# A minibinder on the strand face of a T cell receptor variable domain

The surface covered by this binder lay across several strands of human T cell receptor alpha variable 13-2, where aromatic and aliphatic side chains adjoined a loop containing glycine and proline. The binder was a helical protein of 91 residues.

Target sequence: ESVGLHLPTLSVQEGDNSIINCAYSNSASDYFIWYKQESGKGPQFIIDIRSNMDKRQGQRVTVLLNKTVKHLSLQIAATQPGDSAVYFCAEN

Starting binder: PSQEEVLAQVEWMIELAQQAIDDVKESDPKDAKEIIKELKKQLKKLKKRKKKVEKGKGLESPYKEAKELLKIFKKFGLPKFLSMLLIYFSQ

The binder's fourth helix rested on target Tyr31, Tyr35, Phe45 and Phe88, while its first helix met the target loop at Gly42 and Pro43. All structures and outcomes here were computed, and none was measured in a laboratory. Changed residues always belong to the binder, and the partners they touch to the target.

## 1. Pro79Ile and Ile87Met

In the fourth helix, Pro79 had touched target Tyr31 and Asn92, and Ile87 had touched Leu5, Tyr35, Pro43 and Phe88. Replacing both was predicted to weaken binding, so the starting design remained the incumbent. No reliable placement emerged to show which change mattered.

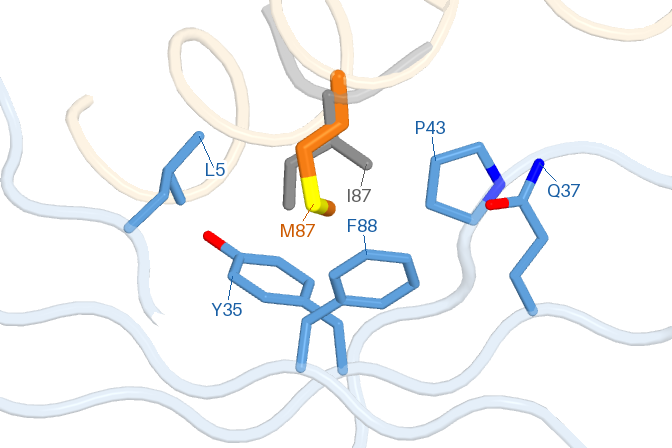
Ile87Met near target Tyr35, Pro43 and Phe88, with the old side chain gray, the new orange and target residues blue. Dashes in these pictures mark polar contacts in a single prediction; the text counts only contacts that most of the models share.

## 2. Trp12Gln and Gln91His

Trp12, in the first helix, had covered target Gly42 and Pro43 and hydrogen-bonded to the Pro43 backbone; terminal Gln91 had bonded to Gln37. The pair was computed to be unfavorable. Its geometry was uncertain, though losing the broad indole ring may have loosened the loop contact.

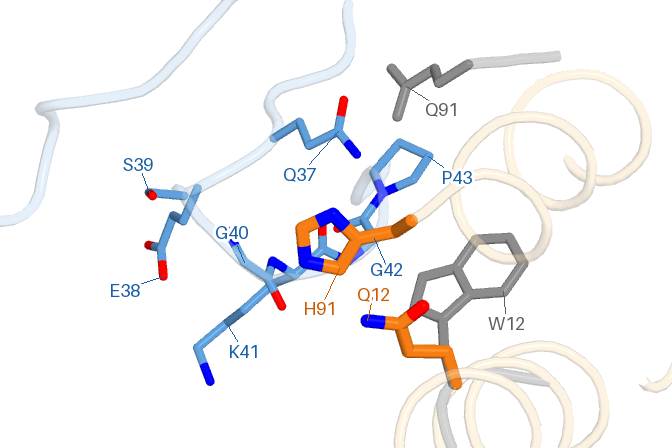
Trp12Gln and Gln91His overlaid on the earlier pose, near target Gln37, Gly42 and Pro43.

## 3. Ser83Phe and Leu86Asp

Within the fourth helix, Ser83 had touched only target Tyr35, and Leu86 had lacked a steady partner. This variant was predicted to bind far more tightly and became the incumbent. Phe83 reached target Leu5, Ile33, Tyr35, Ala90 and Glu91, whereas Asp86 merely grazed Leu5; binder Tyr88 also gained Lys41. The ring probably filled a largely hydrophobic patch that serine had left open, although neither change was tested alone.

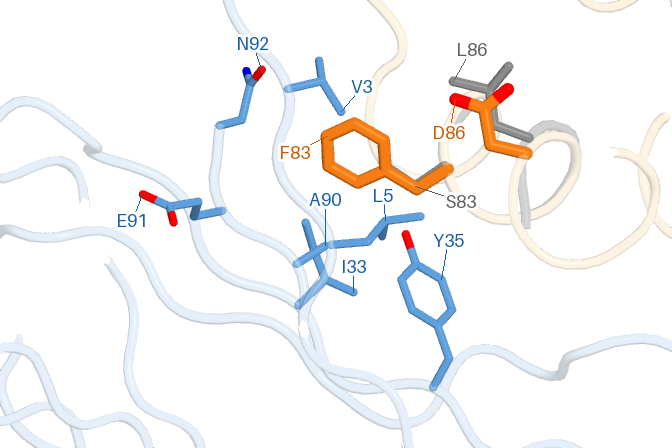
Ser83Phe and Leu86Asp beside target Leu5, Ile33, Tyr35 and Ala90.

## 4. Trp12Tyr and Ile87Ser

Trp12 had held the target loop, and Ile87 had sat among Leu5, Tyr35, Pro43 and Phe88. The changes were predicted to impair binding severely, and no dependable complex was found. Small, polar serine plausibly suited those nonpolar neighbors poorly, and tyrosine may not have reproduced the indole's hydrogen bond.

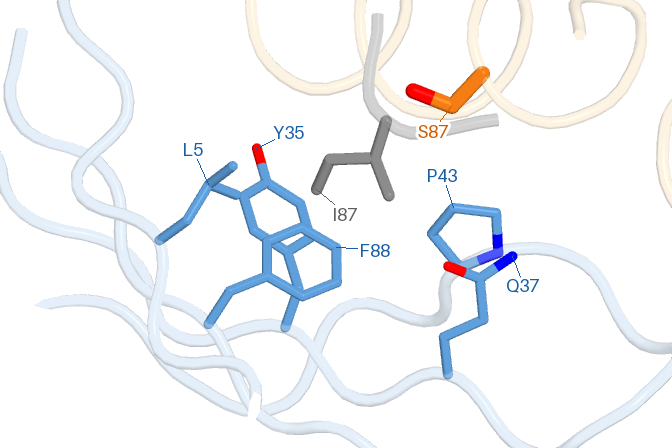
Ile87Ser among target Leu5, Tyr35, Pro43 and Phe88.

## 5. Asp31Asn, Phe81Tyr and Leu82Gly

Asp31, in a binder loop, and Phe81 and Leu82, in the fourth helix, had made no lasting target contact. Together the changes were predicted to improve binding, and all were carried forward in the new incumbent. Their replacements found no steady partners either, while binder Phe83 lost Leu5 and Tyr88 lost Lys41 and Gly42. The contacts did not explain the gain.

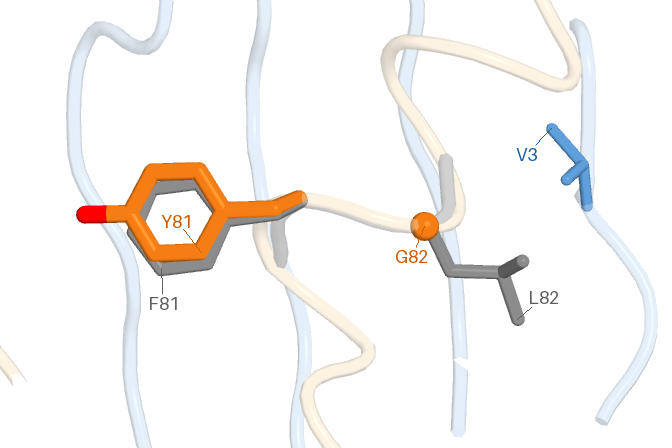
Leu82Gly and Phe81Tyr with target Val3.

## 6. Ala8Leu and Lys80Arg

Ala8, in the first helix, had brushed target Gly40; Lys80 had leaned on Phe45 and hydrogen-bonded through its backbone to Tyr35. Predicted binding was essentially unchanged, and the incumbent stayed. Leu8 still only brushed Gly40. Arg80 kept both contacts and added a salt bridge to Asp48, and binder Gln91 bonded to Gln37. The cost of shedding water may have offset these polar gains.

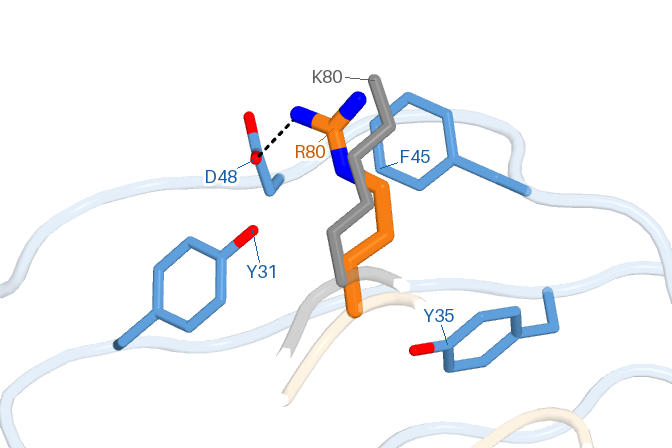
Lys80Arg near target Tyr35, Phe45 and Asp48.

## 7. Trp12Phe, Pro79Ile and Phe83Ser

In the incumbent, Phe83 had spanned target Glu1, Ser2, Ile33, Tyr35, Ala90, Glu91 and Asn92, with Trp12 on the loop and Pro79 on Tyr31 and Asn92. The triple change was computed to be highly unfavorable. The binder could not be placed reliably, perhaps because three contact sites were disturbed together.

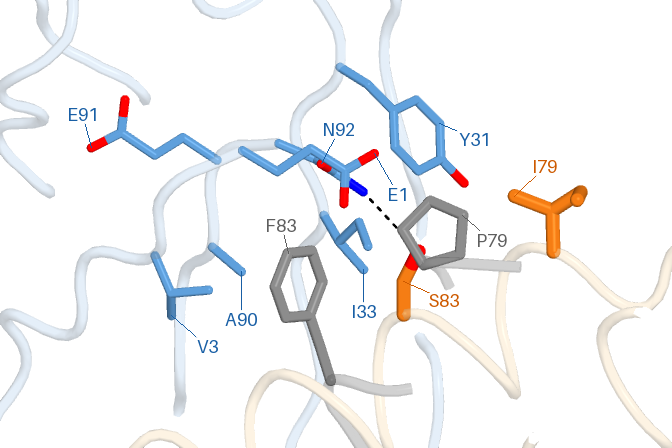
Phe83Ser and Pro79Ile near target Tyr31, Ile33, Ala90 and Asn92.

## 8. Trp12Phe, Asn31Asp and Phe83Ser

Trp12 had bonded to target Pro43, Phe83 had covered the patch around Ile33 and Ala90, and Asn31 had no regular partner. Much weaker binding was predicted. Phe12 still lay on the loop but lacked a hydrogen-bond donor, and Ser83 reached only Tyr35. Both losses probably contributed.

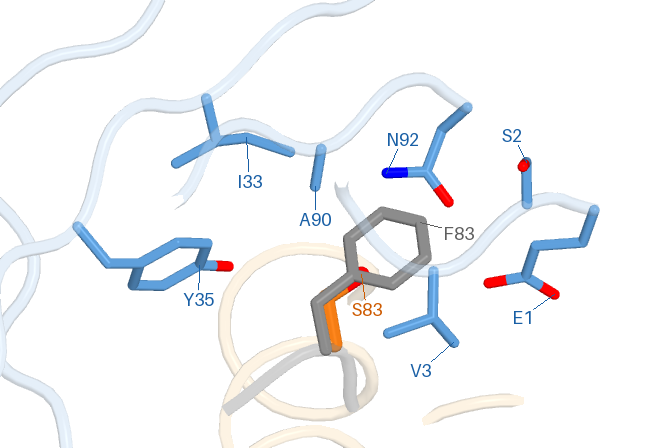
Phe83Ser beside target Ile33, Tyr35 and Ala90.

## 9. Lys80Arg, Met84Gly and Asp86Glu

Along the fourth helix, Lys80 had met target Tyr35 and Phe45, Met84 had met Tyr35, Pro43 and Gln44, and Asp86 had no stable contact. The combination was predicted to weaken binding greatly and gave no trustworthy arrangement. Since arginine had been tolerated in variant 6, suspicion fell on glycine, which removes packing and can destabilize a helix.

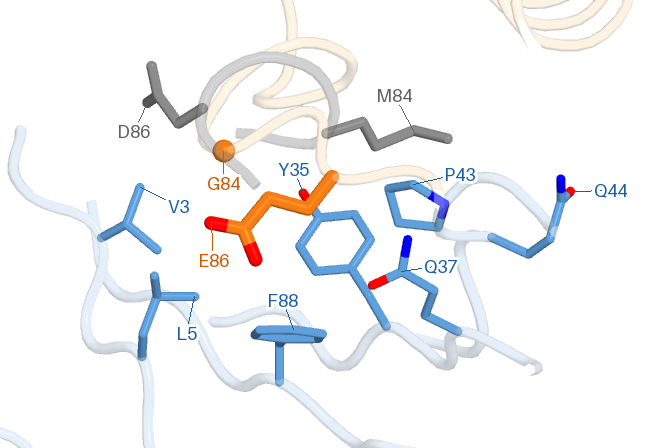
Met84Gly and Asp86Glu overlaid on the earlier pose, near target Tyr35, Pro43 and Gln44.

## 10. Ile87Val and Gln91Phe

Ile87 had nestled against target Tyr35, Pro43 and Phe88, while Gln91 had skimmed Gln37 and Phe88. The variant was predicted to bind far more weakly, with its position unresolved. Valine may have been too short, or phenylalanine too bulky.

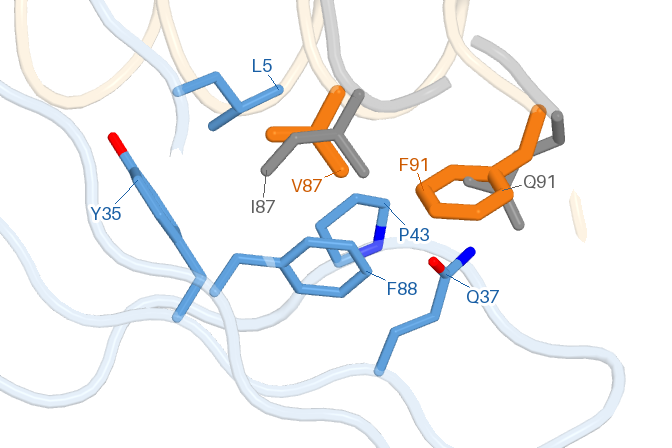
Ile87Val and Gln91Phe near target Tyr35, Gln37 and Phe88.

## 11. Trp12Phe and Phe83Ser

Trp12 had engaged the target loop, and Phe83 the patch around Ile33. Changing them was predicted to impair binding sharply. Again the Pro43 hydrogen bond vanished and Ser83 touched only Tyr35, suggesting that the loss in variant 8 had not required Asn31Asp.

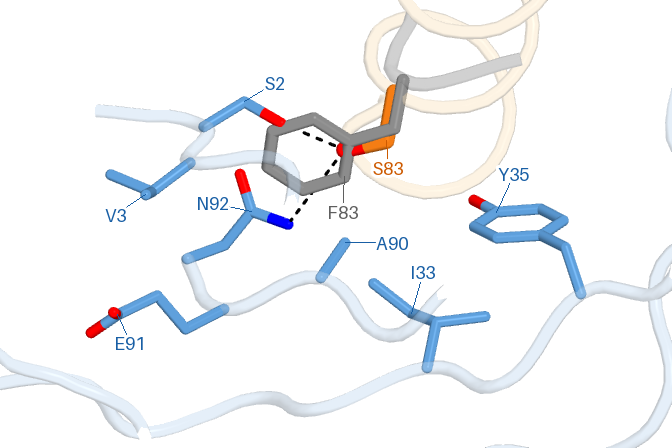
Phe83Ser with target Ile33, Tyr35, Ala90 and Glu91.

## 12. Pro79Ser, Lys80Trp and Gln91Lys

Pro79 had contacted target Tyr31 and Asn92, Lys80 had contacted Tyr35 and Phe45, and Gln91 had grazed Gln37 and Phe88. These changes were computed to be strongly unfavorable. No credible complex resulted, so crowding by tryptophan and lost proline packing remained conjectures.

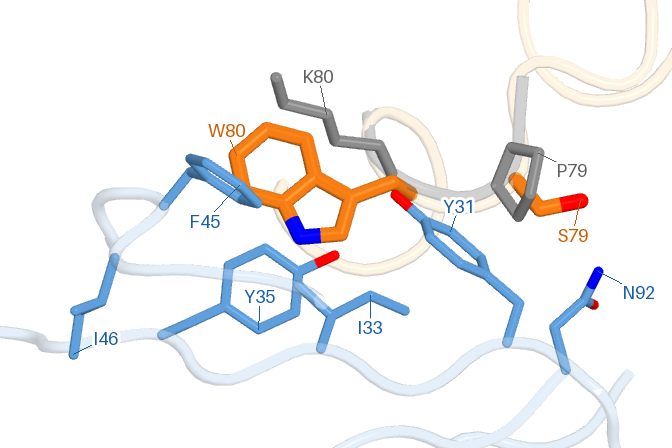
Lys80Trp and Pro79Ser overlaid on the earlier pose, near target Tyr31, Phe45 and Asn92.

## 13. Phe83Ser and Ile87Met

Phe83 and Ile87, a helical turn apart, had shared target Tyr35. Their replacement was predicted to weaken binding markedly, leaving the docking uncertain. Loss of the ring was a likely cause, possibly compounded by exchanging branched isoleucine for flexible methionine.

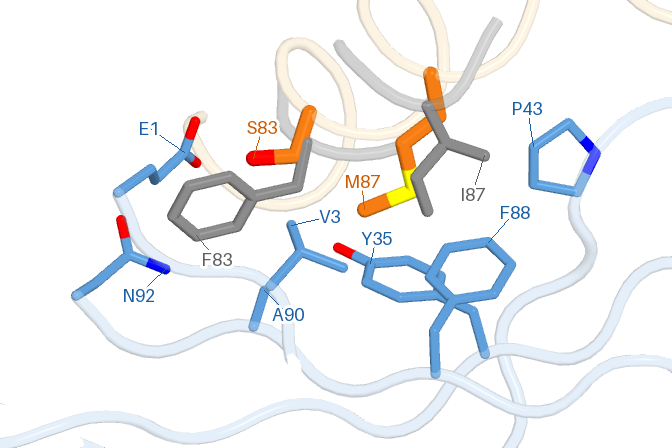
Phe83Ser and Ile87Met near target Tyr35, Phe88 and Ala90.

## 14. Phe83Leu, Ile87Val and Ser90Lys

Phe83 and Ile87 had covered the target strands, while nearby Ser90 had no persistent partner. This variant was predicted to bind much more weakly. Leu83 retained only Ile33, Ala90 and Asn92, Val87 lost Phe88, and Lys90 found no steady contact. Hydrophobic character alone seemed insufficient when the side chains shrank.

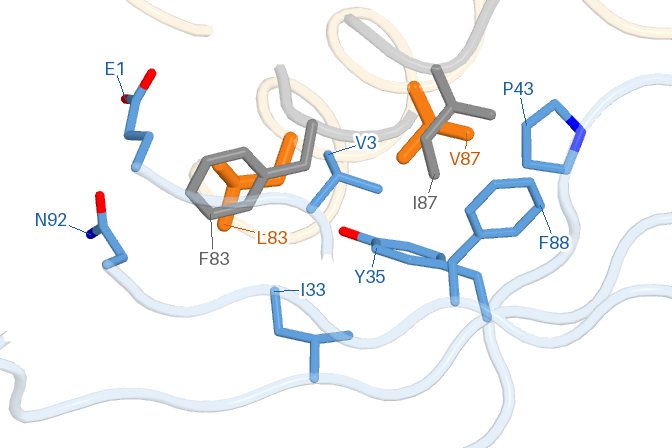
Phe83Leu and Ile87Val beside target Ile33, Tyr35 and Phe88.

## 15. Lys80Ile, Ile87Val and Gln91Val

Lys80 had rested on target Phe45 and Ile87 on Tyr35, Pro43 and Phe88, with Gln91 lightly touching Gln37. The set was computed to be very unfavorable and yielded no clear binding mode. Shorter reach or the modest helix propensity of valine could have contributed.

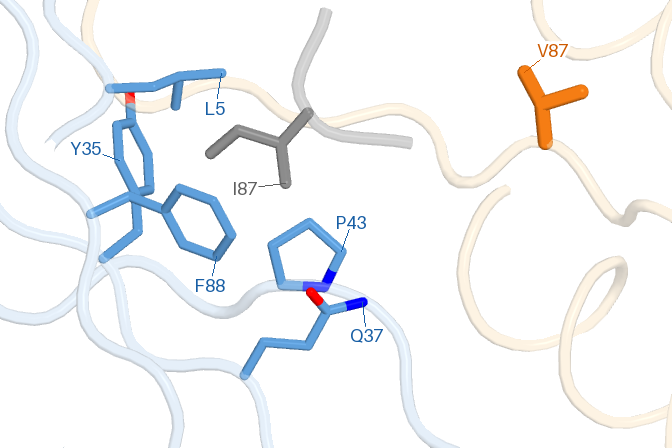
Ile87Val overlaid on the earlier pose, near target Tyr35, Pro43 and Phe88.

## 16. Lys80Tyr and Gln91Glu

Lys80 had adjoined target Tyr35 and Phe45, and Gln91 had just reached Gln37 and Phe88. Binding was predicted to weaken substantially, and the binder's placement was doubtful. A rigid ring may have substituted poorly for a flexible cation, though the glutamate could not be excluded.

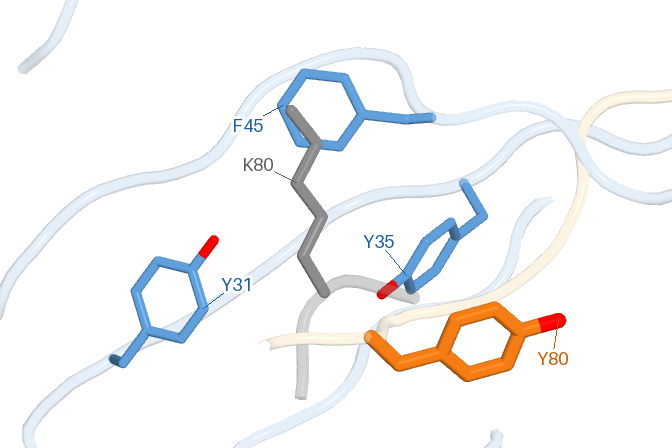
Lys80Tyr overlaid on the earlier pose, near target Tyr31, Tyr35 and Phe45.

## 17. Trp12Phe and Asp23Glu

In the first helix, Trp12 had bonded to the target's Pro43 backbone, whereas Asp23 had no consistent contact. The pair was predicted to impair binding greatly. Phe12 still covered Gly42 and Pro43 but lost the bond, and Glu23 remained unengaged. This was the clearest hint that the indole NH mattered, though the change was not isolated.

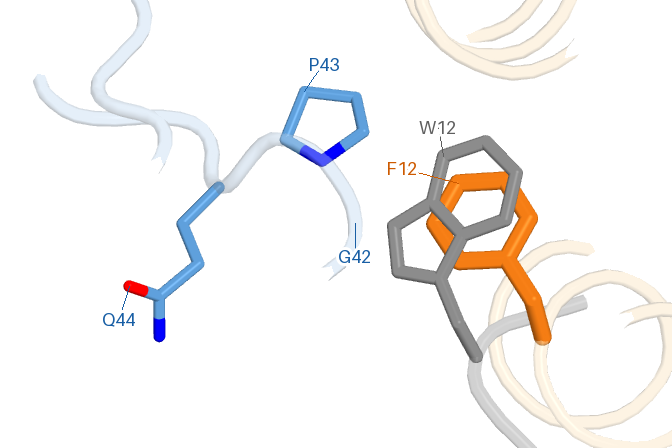
Trp12Phe against target Gly42, Pro43 and Gln44.

## 18. Trp12Leu and Lys80Met

Trp12 had lain over the target loop, and Lys80 against Phe45. Far weaker binding was predicted, without a settled orientation. Leucine lacks the ring and its donor, and methionine the charge; either deficit might have counted.

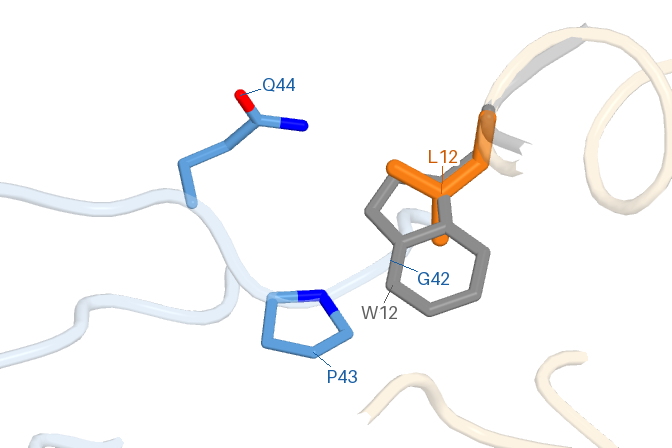
Trp12Leu overlaid on the earlier pose, near target Gly42, Pro43 and Gln44.

## What the target favored

The best design was variant 5, carrying Asp31Asn, Phe81Tyr, Leu82Gly, Ser83Phe and Leu86Asp. It was predicted to bind far more tightly than the start, through a confidently modelled interface.

Final binder: PSQEEVLAQVEWMIELAQQAIDDVKESDPKNAKEIIKELKKQLKKLKKRKKKVEKGKGLESPYKEAKELLKIFKKFGLPKYGFMLDIYFSQ

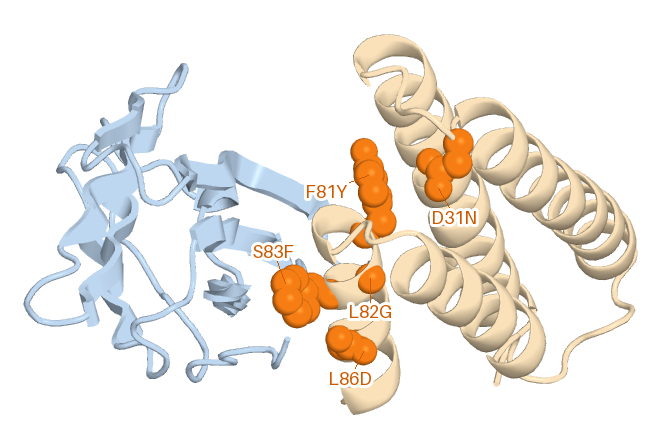
The final complex, with the target pale blue, the binder pale orange and side chains differing from the start as orange spheres.

The predictions favored a binder with a large aromatic residue at position 83, over target Ile33, Tyr35 and Ala90, and tryptophan at 12, able both to cover the loop and to bond to Pro43. Beside these they favored retaining Pro79 against target Tyr31, Met84 and Ile87 against Tyr35 and Pro43, and a long, positive side chain at 80 against Phe45.

They disfavored variants that shrank the side chains at binder positions 83, 84 or 87, replaced Trp12 or Pro79, or removed the charge at 80, while an added salt bridge brought no evident benefit. Because every variant combined changes, each preference for a single position remained an inference.